# Substitutions in a minibinder against a SUKH-3 domain containing protein

The starting design is a helical minibinder of 71 residues that rests mainly on its first helix, laid across strands and loops of the target, a SUKH-3 domain containing protein.

Target sequence: MRFPEQVAAVLREAGWAPGRRDEERARRWGLELSAYASWDGRQHTFFAAAYDALAEFGGLAVKQSGPGAEVARSPFTLDPTRALHTAGTLAEFGRLLGTRLFPLGEEDDGTAYLAIDEGGRVFALDHAGEWYLGASIDEALVTLVTGRRPARVREDGTWAAPAEPAAEAGPAEQAESEASA

Starting design: GLEPATPEQVADVTPRELAYYRRAFRRILRRERNPGVPPDVPVTDEEVLRFVAYSRRYPPSQLVERYLRAQ

Along binder helix 1, Arg23, Arg27 and Arg30 face an acidic patch made of target Glu107, Asp108, Asp109 and Asp126. Binder Tyr21 and Phe51 lie against target His127, while the loop after helix 1 reaches target Glu70. All structures and binding effects described here are computed, not measured.

Each variant is compared with the parent sequence, meaning the best design up to that point.

## 1. p.Ala24Met

Binder Ala24, in helix 1, only grazes target Thr111 and His127. With methionine here, the variant is a far poorer predicted binder and is not kept. It has no reliable placement on the target, possibly because a long side chain cannot fit where the helix passes so close.

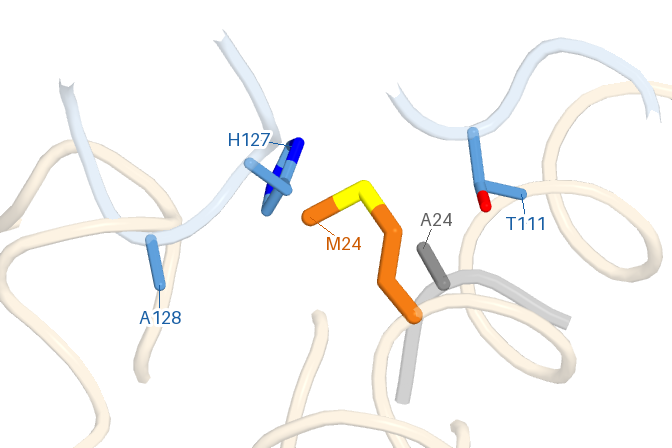
Close-up of p.Ala24Met laid onto the parent's pose, with the old side chain in gray, the new one in orange and target Thr111, His127 and Ala128 in blue. Here and below, any dashes link polar atoms that lie close in one sampled model; the text follows the consensus of the predictions, so the two can differ.

## 2. p.Ser55Glu

Glutamate replaces binder Ser55, a helix 2 residue in light contact with target His127. The substitution is expected to hurt badly. No dependable pose emerges; a larger, charged group may be hard to accommodate beside the histidine.

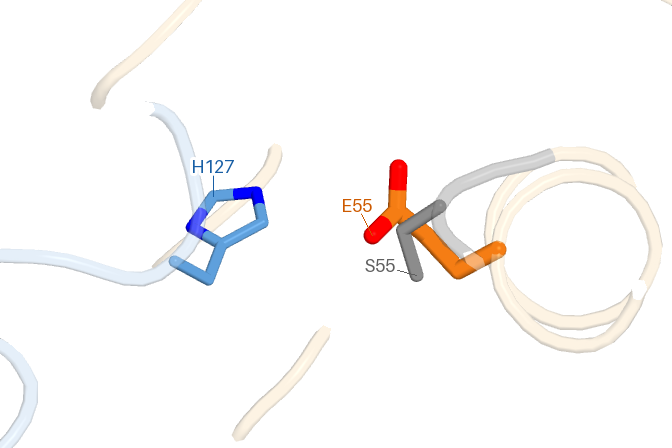
The p.Ser55Glu site beside target His127.

## 3. p.Ala24Glu

Binder Ala24, at the edge of target Thr111 and His127, now becomes glutamate. The result is a much poorer predicted binder whose position is uncertain. Since both a hydrophobic and an acidic replacement fare badly, size is the likeliest shared problem.

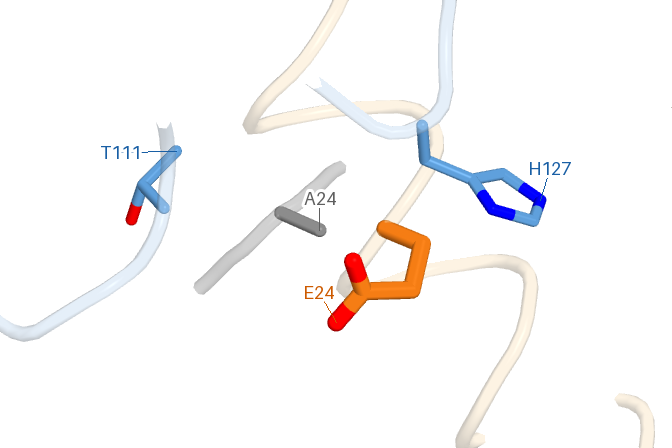
A view of p.Ala24Glu with target Thr111 and His127.

## 4. p.Arg23His

In helix 1, binder Arg23 forms a salt bridge with target Asp109, hydrogen-bonds to its backbone and leans on target Thr111. Histidine in its place is expected to hurt severely. The complex cannot be modelled with confidence, but a shorter, mostly neutral side chain would probably give up the pairing with the aspartate.

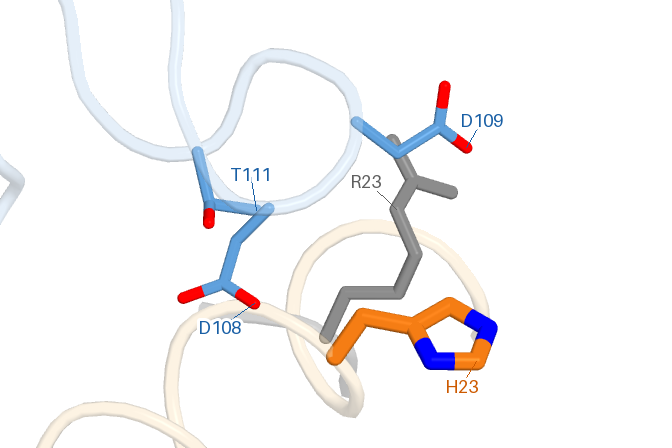
The p.Arg23His variant laid onto the parent's pose, near target Asp108, Asp109 and Thr111.

## 5. p.Tyr20His

This substitution exchanges one ring for another at binder Tyr20, which rests on target Thr111 from helix 1. The variant is a far poorer predicted binder. It yields no trustworthy pose, and the smaller, more polar histidine may cover this strand surface less well.

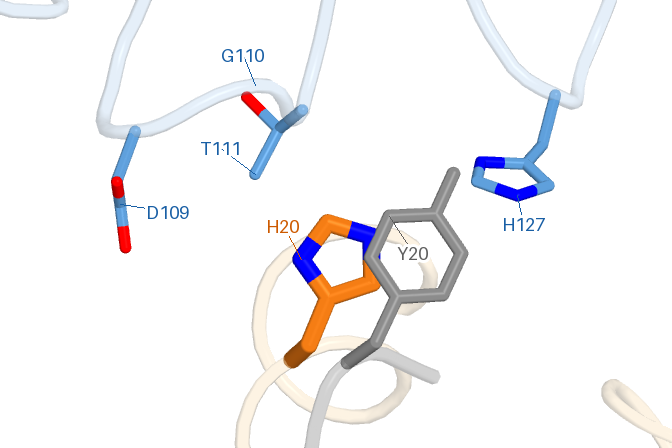
Target Asp109, Gly110, Thr111 and His127 around p.Tyr20His.

## 6. p.Asn34Glu

Binder Asn34, in the loop after helix 1, touches target Glu70 and hydrogen-bonds to its backbone. Changing it to glutamate is expected to hurt. The new contacts are uncertain, although glutamate lacks the amide's hydrogen-bond donor and could be repelled by the target glutamate.

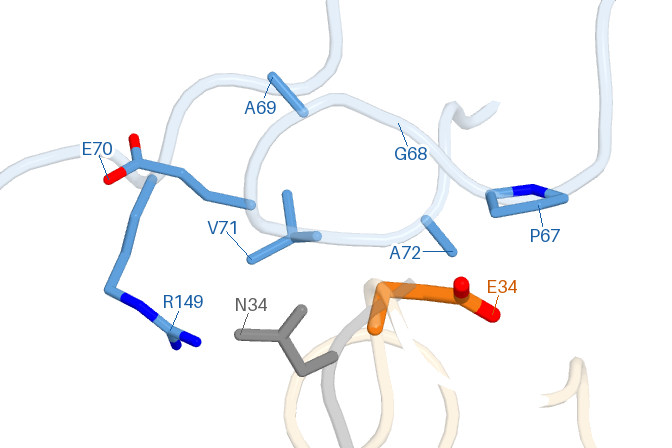
The p.Asn34Glu site with the target loop from Pro67 to Ala72 and target Arg149.

## 7. p.Glu32Leu

Leucine takes the place of binder Glu32, the helix 1 salt-bridge partner of target Arg149. This makes a much poorer predicted binder, with no settled position on the target. Leucine cannot pair with the arginine's charge, which suggests that the salt bridge matters.

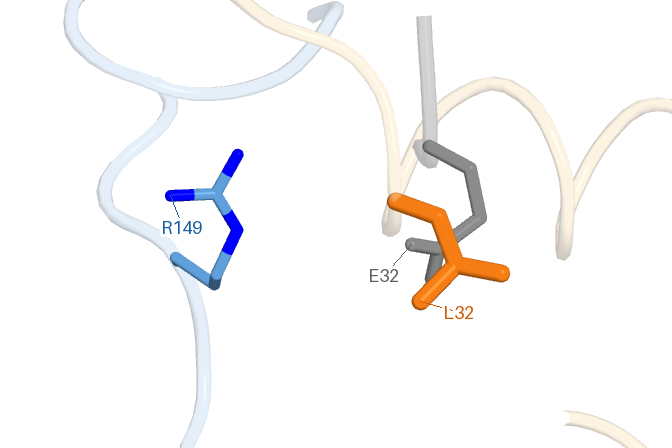
Close-up of p.Glu32Leu and target Arg149.

## 8. p.Arg27Asn

From helix 1, binder Arg27 makes salt bridges with target Glu107, Asp108 and Asp126 and also contacts Thr111 and Ala112. Asparagine here is expected to hurt greatly. No convincing complex is found, plausibly because a short, neutral amide has neither the reach nor the charge for this acidic cluster.

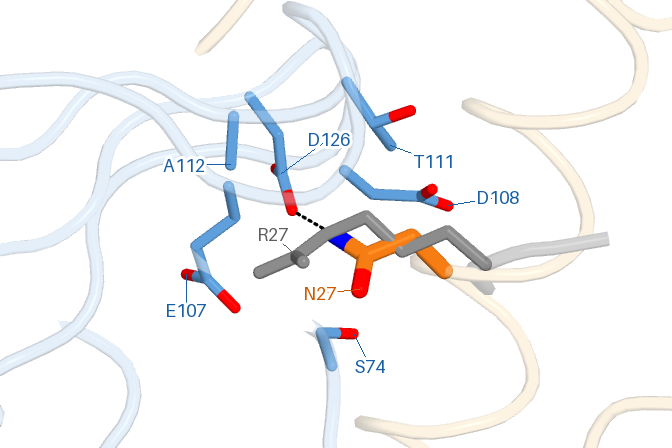
The p.Arg27Asn site among target Glu107, Asp108, Thr111, Ala112 and Asp126.

## 9. p.Pro39Ala

Binder Pro39 sits in a loop and has no consistent contact with the target. With alanine, predicted binding is essentially unchanged, so the starting design remains the parent sequence. The alanine also stays clear of the target, and the loop does not seem to need proline's rigidity.

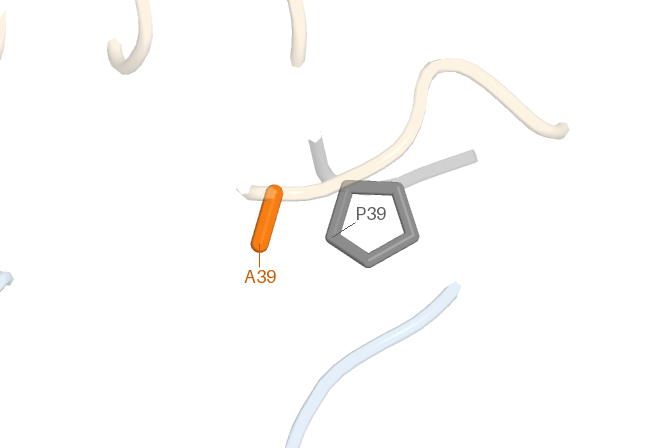
The p.Pro39Ala site, with the parent laid onto the variant's pose and no target residue close enough to draw.

## 10. p.Asn34Gly

This substitution removes the side chain of binder Asn34, which lies against target Glu70 and bonds to its backbone. The variant is a far better predicted binder and becomes the parent sequence.

Gly34 only brushes target Glu70, Val71, Ala72 and Arg149, and binder Arg31 loses its contact with target Val71, so the contacts do not explain the gain. Glycine may permit a turn or a close approach that is harder for both asparagine and glutamate.

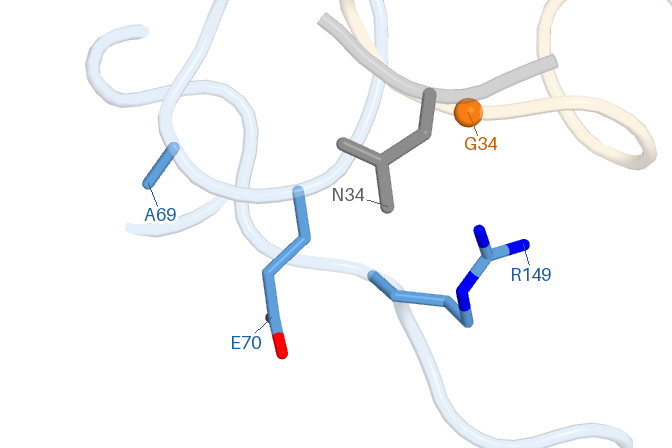
A view of p.Asn34Gly with target Ala69, Glu70 and Arg149.

## 11. p.Pro60Ile

In the new parent sequence, binder Pro60 of helix 3 contacts target Ala128. Isoleucine at this position is expected to help, and it is carried forward along with Gly34.

The pose shifts, and Ile60 settles against target Thr89, Tyr113, Asp126 and His127. Binder Tyr20 gains contact with target Gly110, including a hydrogen bond to its backbone, and binder Tyr21 meets target His127. Meanwhile, binder Arg23 loses its bond to the backbone of target Asp109, and binder Arg27 leaves target Thr111. The branched hydrophobic side chain probably fills this surface better, though the shift may also contribute.

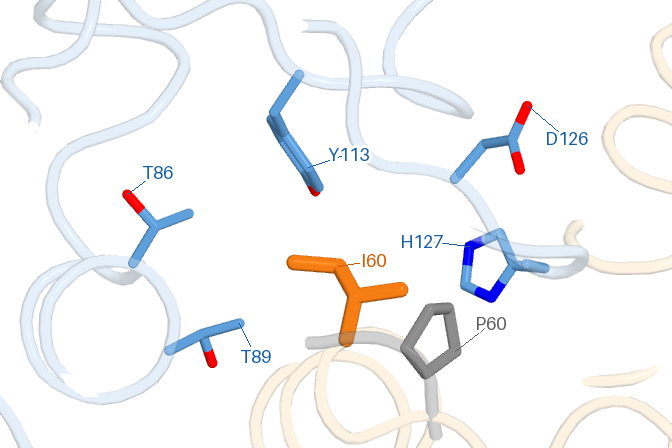
The p.Pro60Ile site with target Thr86, Thr89, Tyr113, Asp126 and His127, the parent laid onto the variant's pose.

## 12. p.Leu63Glu

Binder Leu63, also in helix 3, lies against target His85 and Thr86. Glutamate gives a better predicted binder, which takes over as the parent sequence.

Glu63 contacts target Thr86 and Gly88 and hydrogen-bonds to the backbone of Gly88 and Thr89, as well as to the Thr89 side chain. These residues lie near the start of a target helix, where free backbone NH groups would suit a carboxylate, a likely reason for the gain.

Elsewhere, binder Ser55 gains a hydrogen bond to the backbone of target His127, and binder Pro59 and Ile60 reach target Glu92 and Thr86, respectively. Binder Arg30 loses a backbone hydrogen bond with target Ala72, while binder Arg31 and Ile60 part from target Val71 and His127.

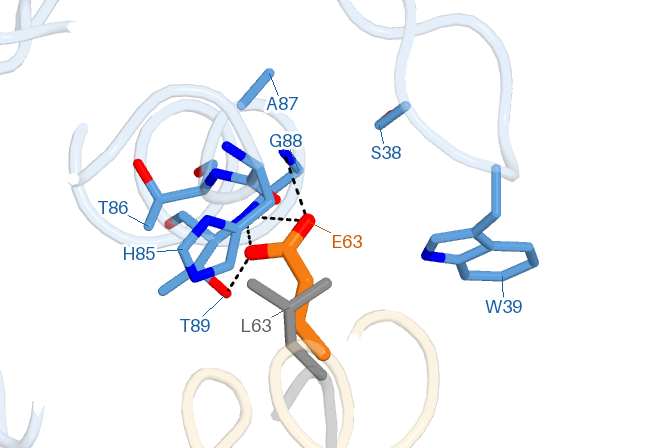
Target Ser38, Trp39 and His85 through Thr89 around p.Leu63Glu.

## 13. p.Tyr58Asn

Binder Tyr58, in the loop before helix 3, covers target His127, Ala128 and Gly129 and hydrogen-bonds to Arg152 and the Ala128 backbone. The asparagine variant is about as good a predicted binder, and the parent sequence stays.

Asn58 bonds to the backbone of target His127. Helix 1 contacts also rearrange: binder Arg27 loses its salt bridge to target Asp108, for example, while binder Arg23 gains a bond to that residue's backbone. Gains and losses may roughly cancel.

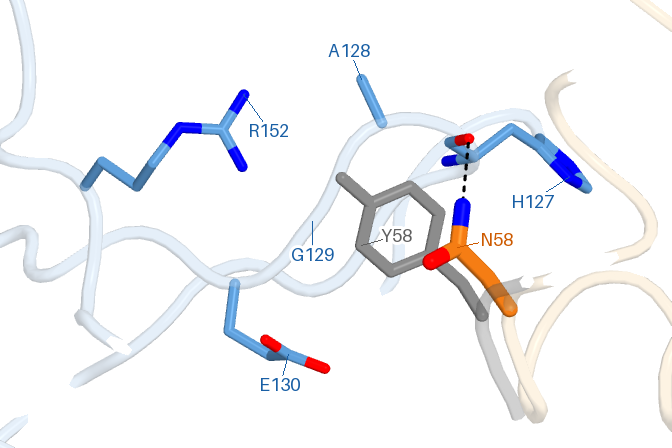
Close-up of p.Tyr58Asn with target His127 through Glu130 and Arg152.

## 14. p.Phe25Tyr

A hydroxyl is added to binder Phe25, a helix 1 residue with no lasting target contact. This is expected neither to help nor to hurt appreciably, and it is not kept. Tyr25 likewise finds no partner on the target, which probably explains the tolerance, although binder Ser55 loses its bond to the backbone of target His127.

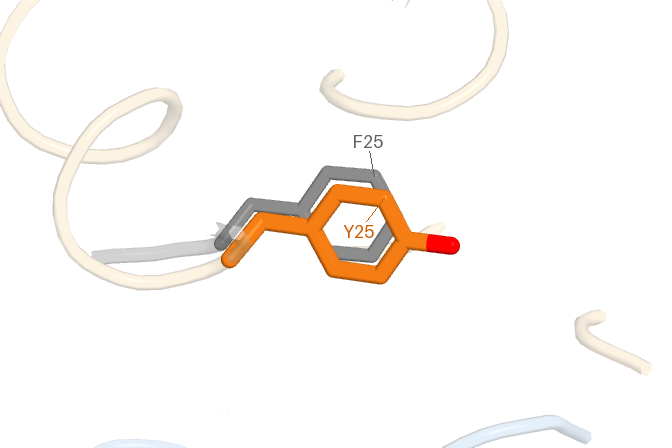
The p.Phe25Tyr site, with no target residue near enough to be shown.

## 15. p.Tyr67Phe

Binder Tyr67, which rests on target His85 from helix 3, loses its hydroxyl. Predicted binding stays about level, and the parent sequence keeps tyrosine. Phe67 makes the same contact, suggesting that the ring is sufficient.

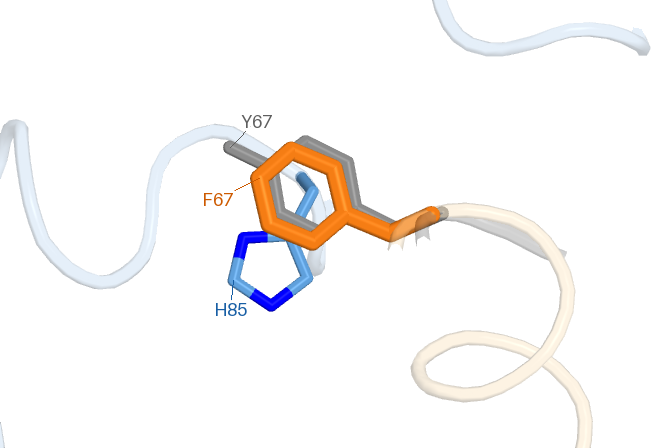
A view of p.Tyr67Phe next to target His85.

## 16. p.Arg27His

Histidine replaces binder Arg27, which still pairs with target Glu107, Asp108 and Asp126 and touches Ala112. The variant is a far poorer predicted binder and cannot be placed reliably. As with asparagine, the side chain is probably too short and carries too little positive charge for the cluster.

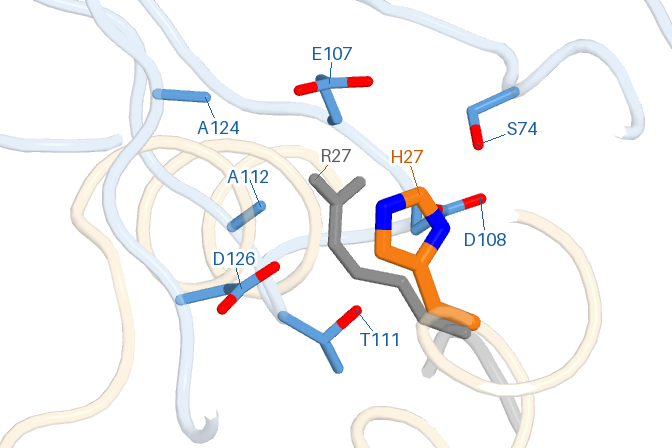
The p.Arg27His variant laid onto the parent's pose, among target Glu107, Asp108, Ala112 and Asp126.

## 17. p.Arg31Asp

In the parent sequence, binder Arg31 of helix 1 forms a salt bridge with target Asp126, lies against Trp131 and Pro150, and hydrogen-bonds through its backbone to target Arg149. Aspartate is expected to hurt and is not carried forward.

Asp31 touches only target Val71, and binder Arg27 loses its salt bridge to target Asp108 and its packing against Glu107 and Ala112. An acid beside the acidic patch is probably unfavorable. New links from binder Arg57 to target Glu155 and from the binder Pro59 backbone to target Thr89 apparently do not compensate.

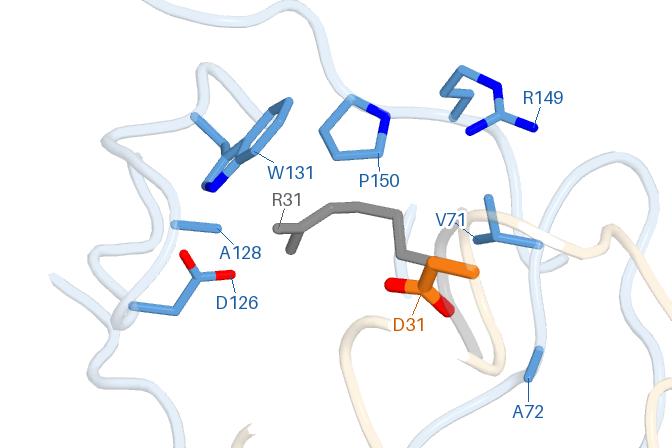
The p.Arg31Asp site with target Val71, Asp126, Trp131, Arg149 and Pro150.

## The final design

The best design overall is variant 12, p.Asn34Gly + p.Pro60Ile + p.Leu63Glu. It is a far better predicted binder than the starting design, and its interface is modelled with confidence.

Final sequence: GLEPATPEQVADVTPRELAYYRRAFRRILRRERGPGVPPDVPVTDEEVLRFVAYSRRYPISQEVERYLRAQ

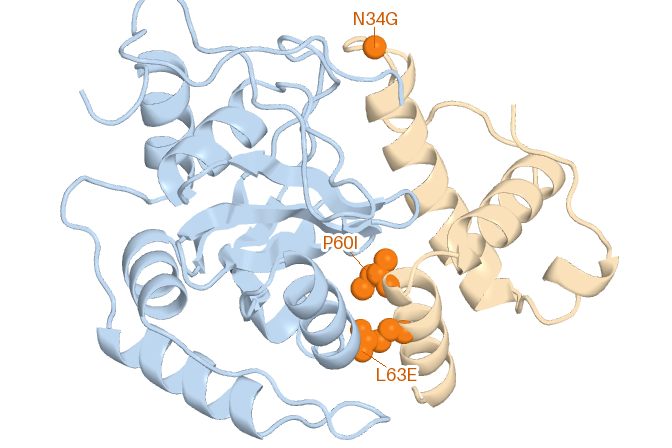
The whole final complex, with the target in pale blue, the binder in pale orange and the side chains that differ from the start as orange spheres.

## What this target wants from a binder

The predictions favor long, positively charged side chains on helix 1, with binder Arg23, Arg27 and Arg31 facing target Glu107, Asp108, Asp109 and Asp126. Around them, they favor tyrosine at binder position 20 against target Thr111, an acid at 32 and small residues at 24 and 55, close to target His127.

Glycine is preferred at binder loop position 34. On helix 3, the predictions favor a branched hydrophobic residue at 60, against target Thr89 and Tyr113, and a carboxylate at 63 for the backbone of target Gly88 and Thr89. Binder positions 25, 39, 58 and 67 each tolerate the one substitution tried.

For predicted binding, the changes to avoid in the binder are shortening or neutralizing the arginines at 23 and 27, enlarging residue 24, introducing acids at 31, 34 or 55, and placing histidine at 20 or leucine at 32.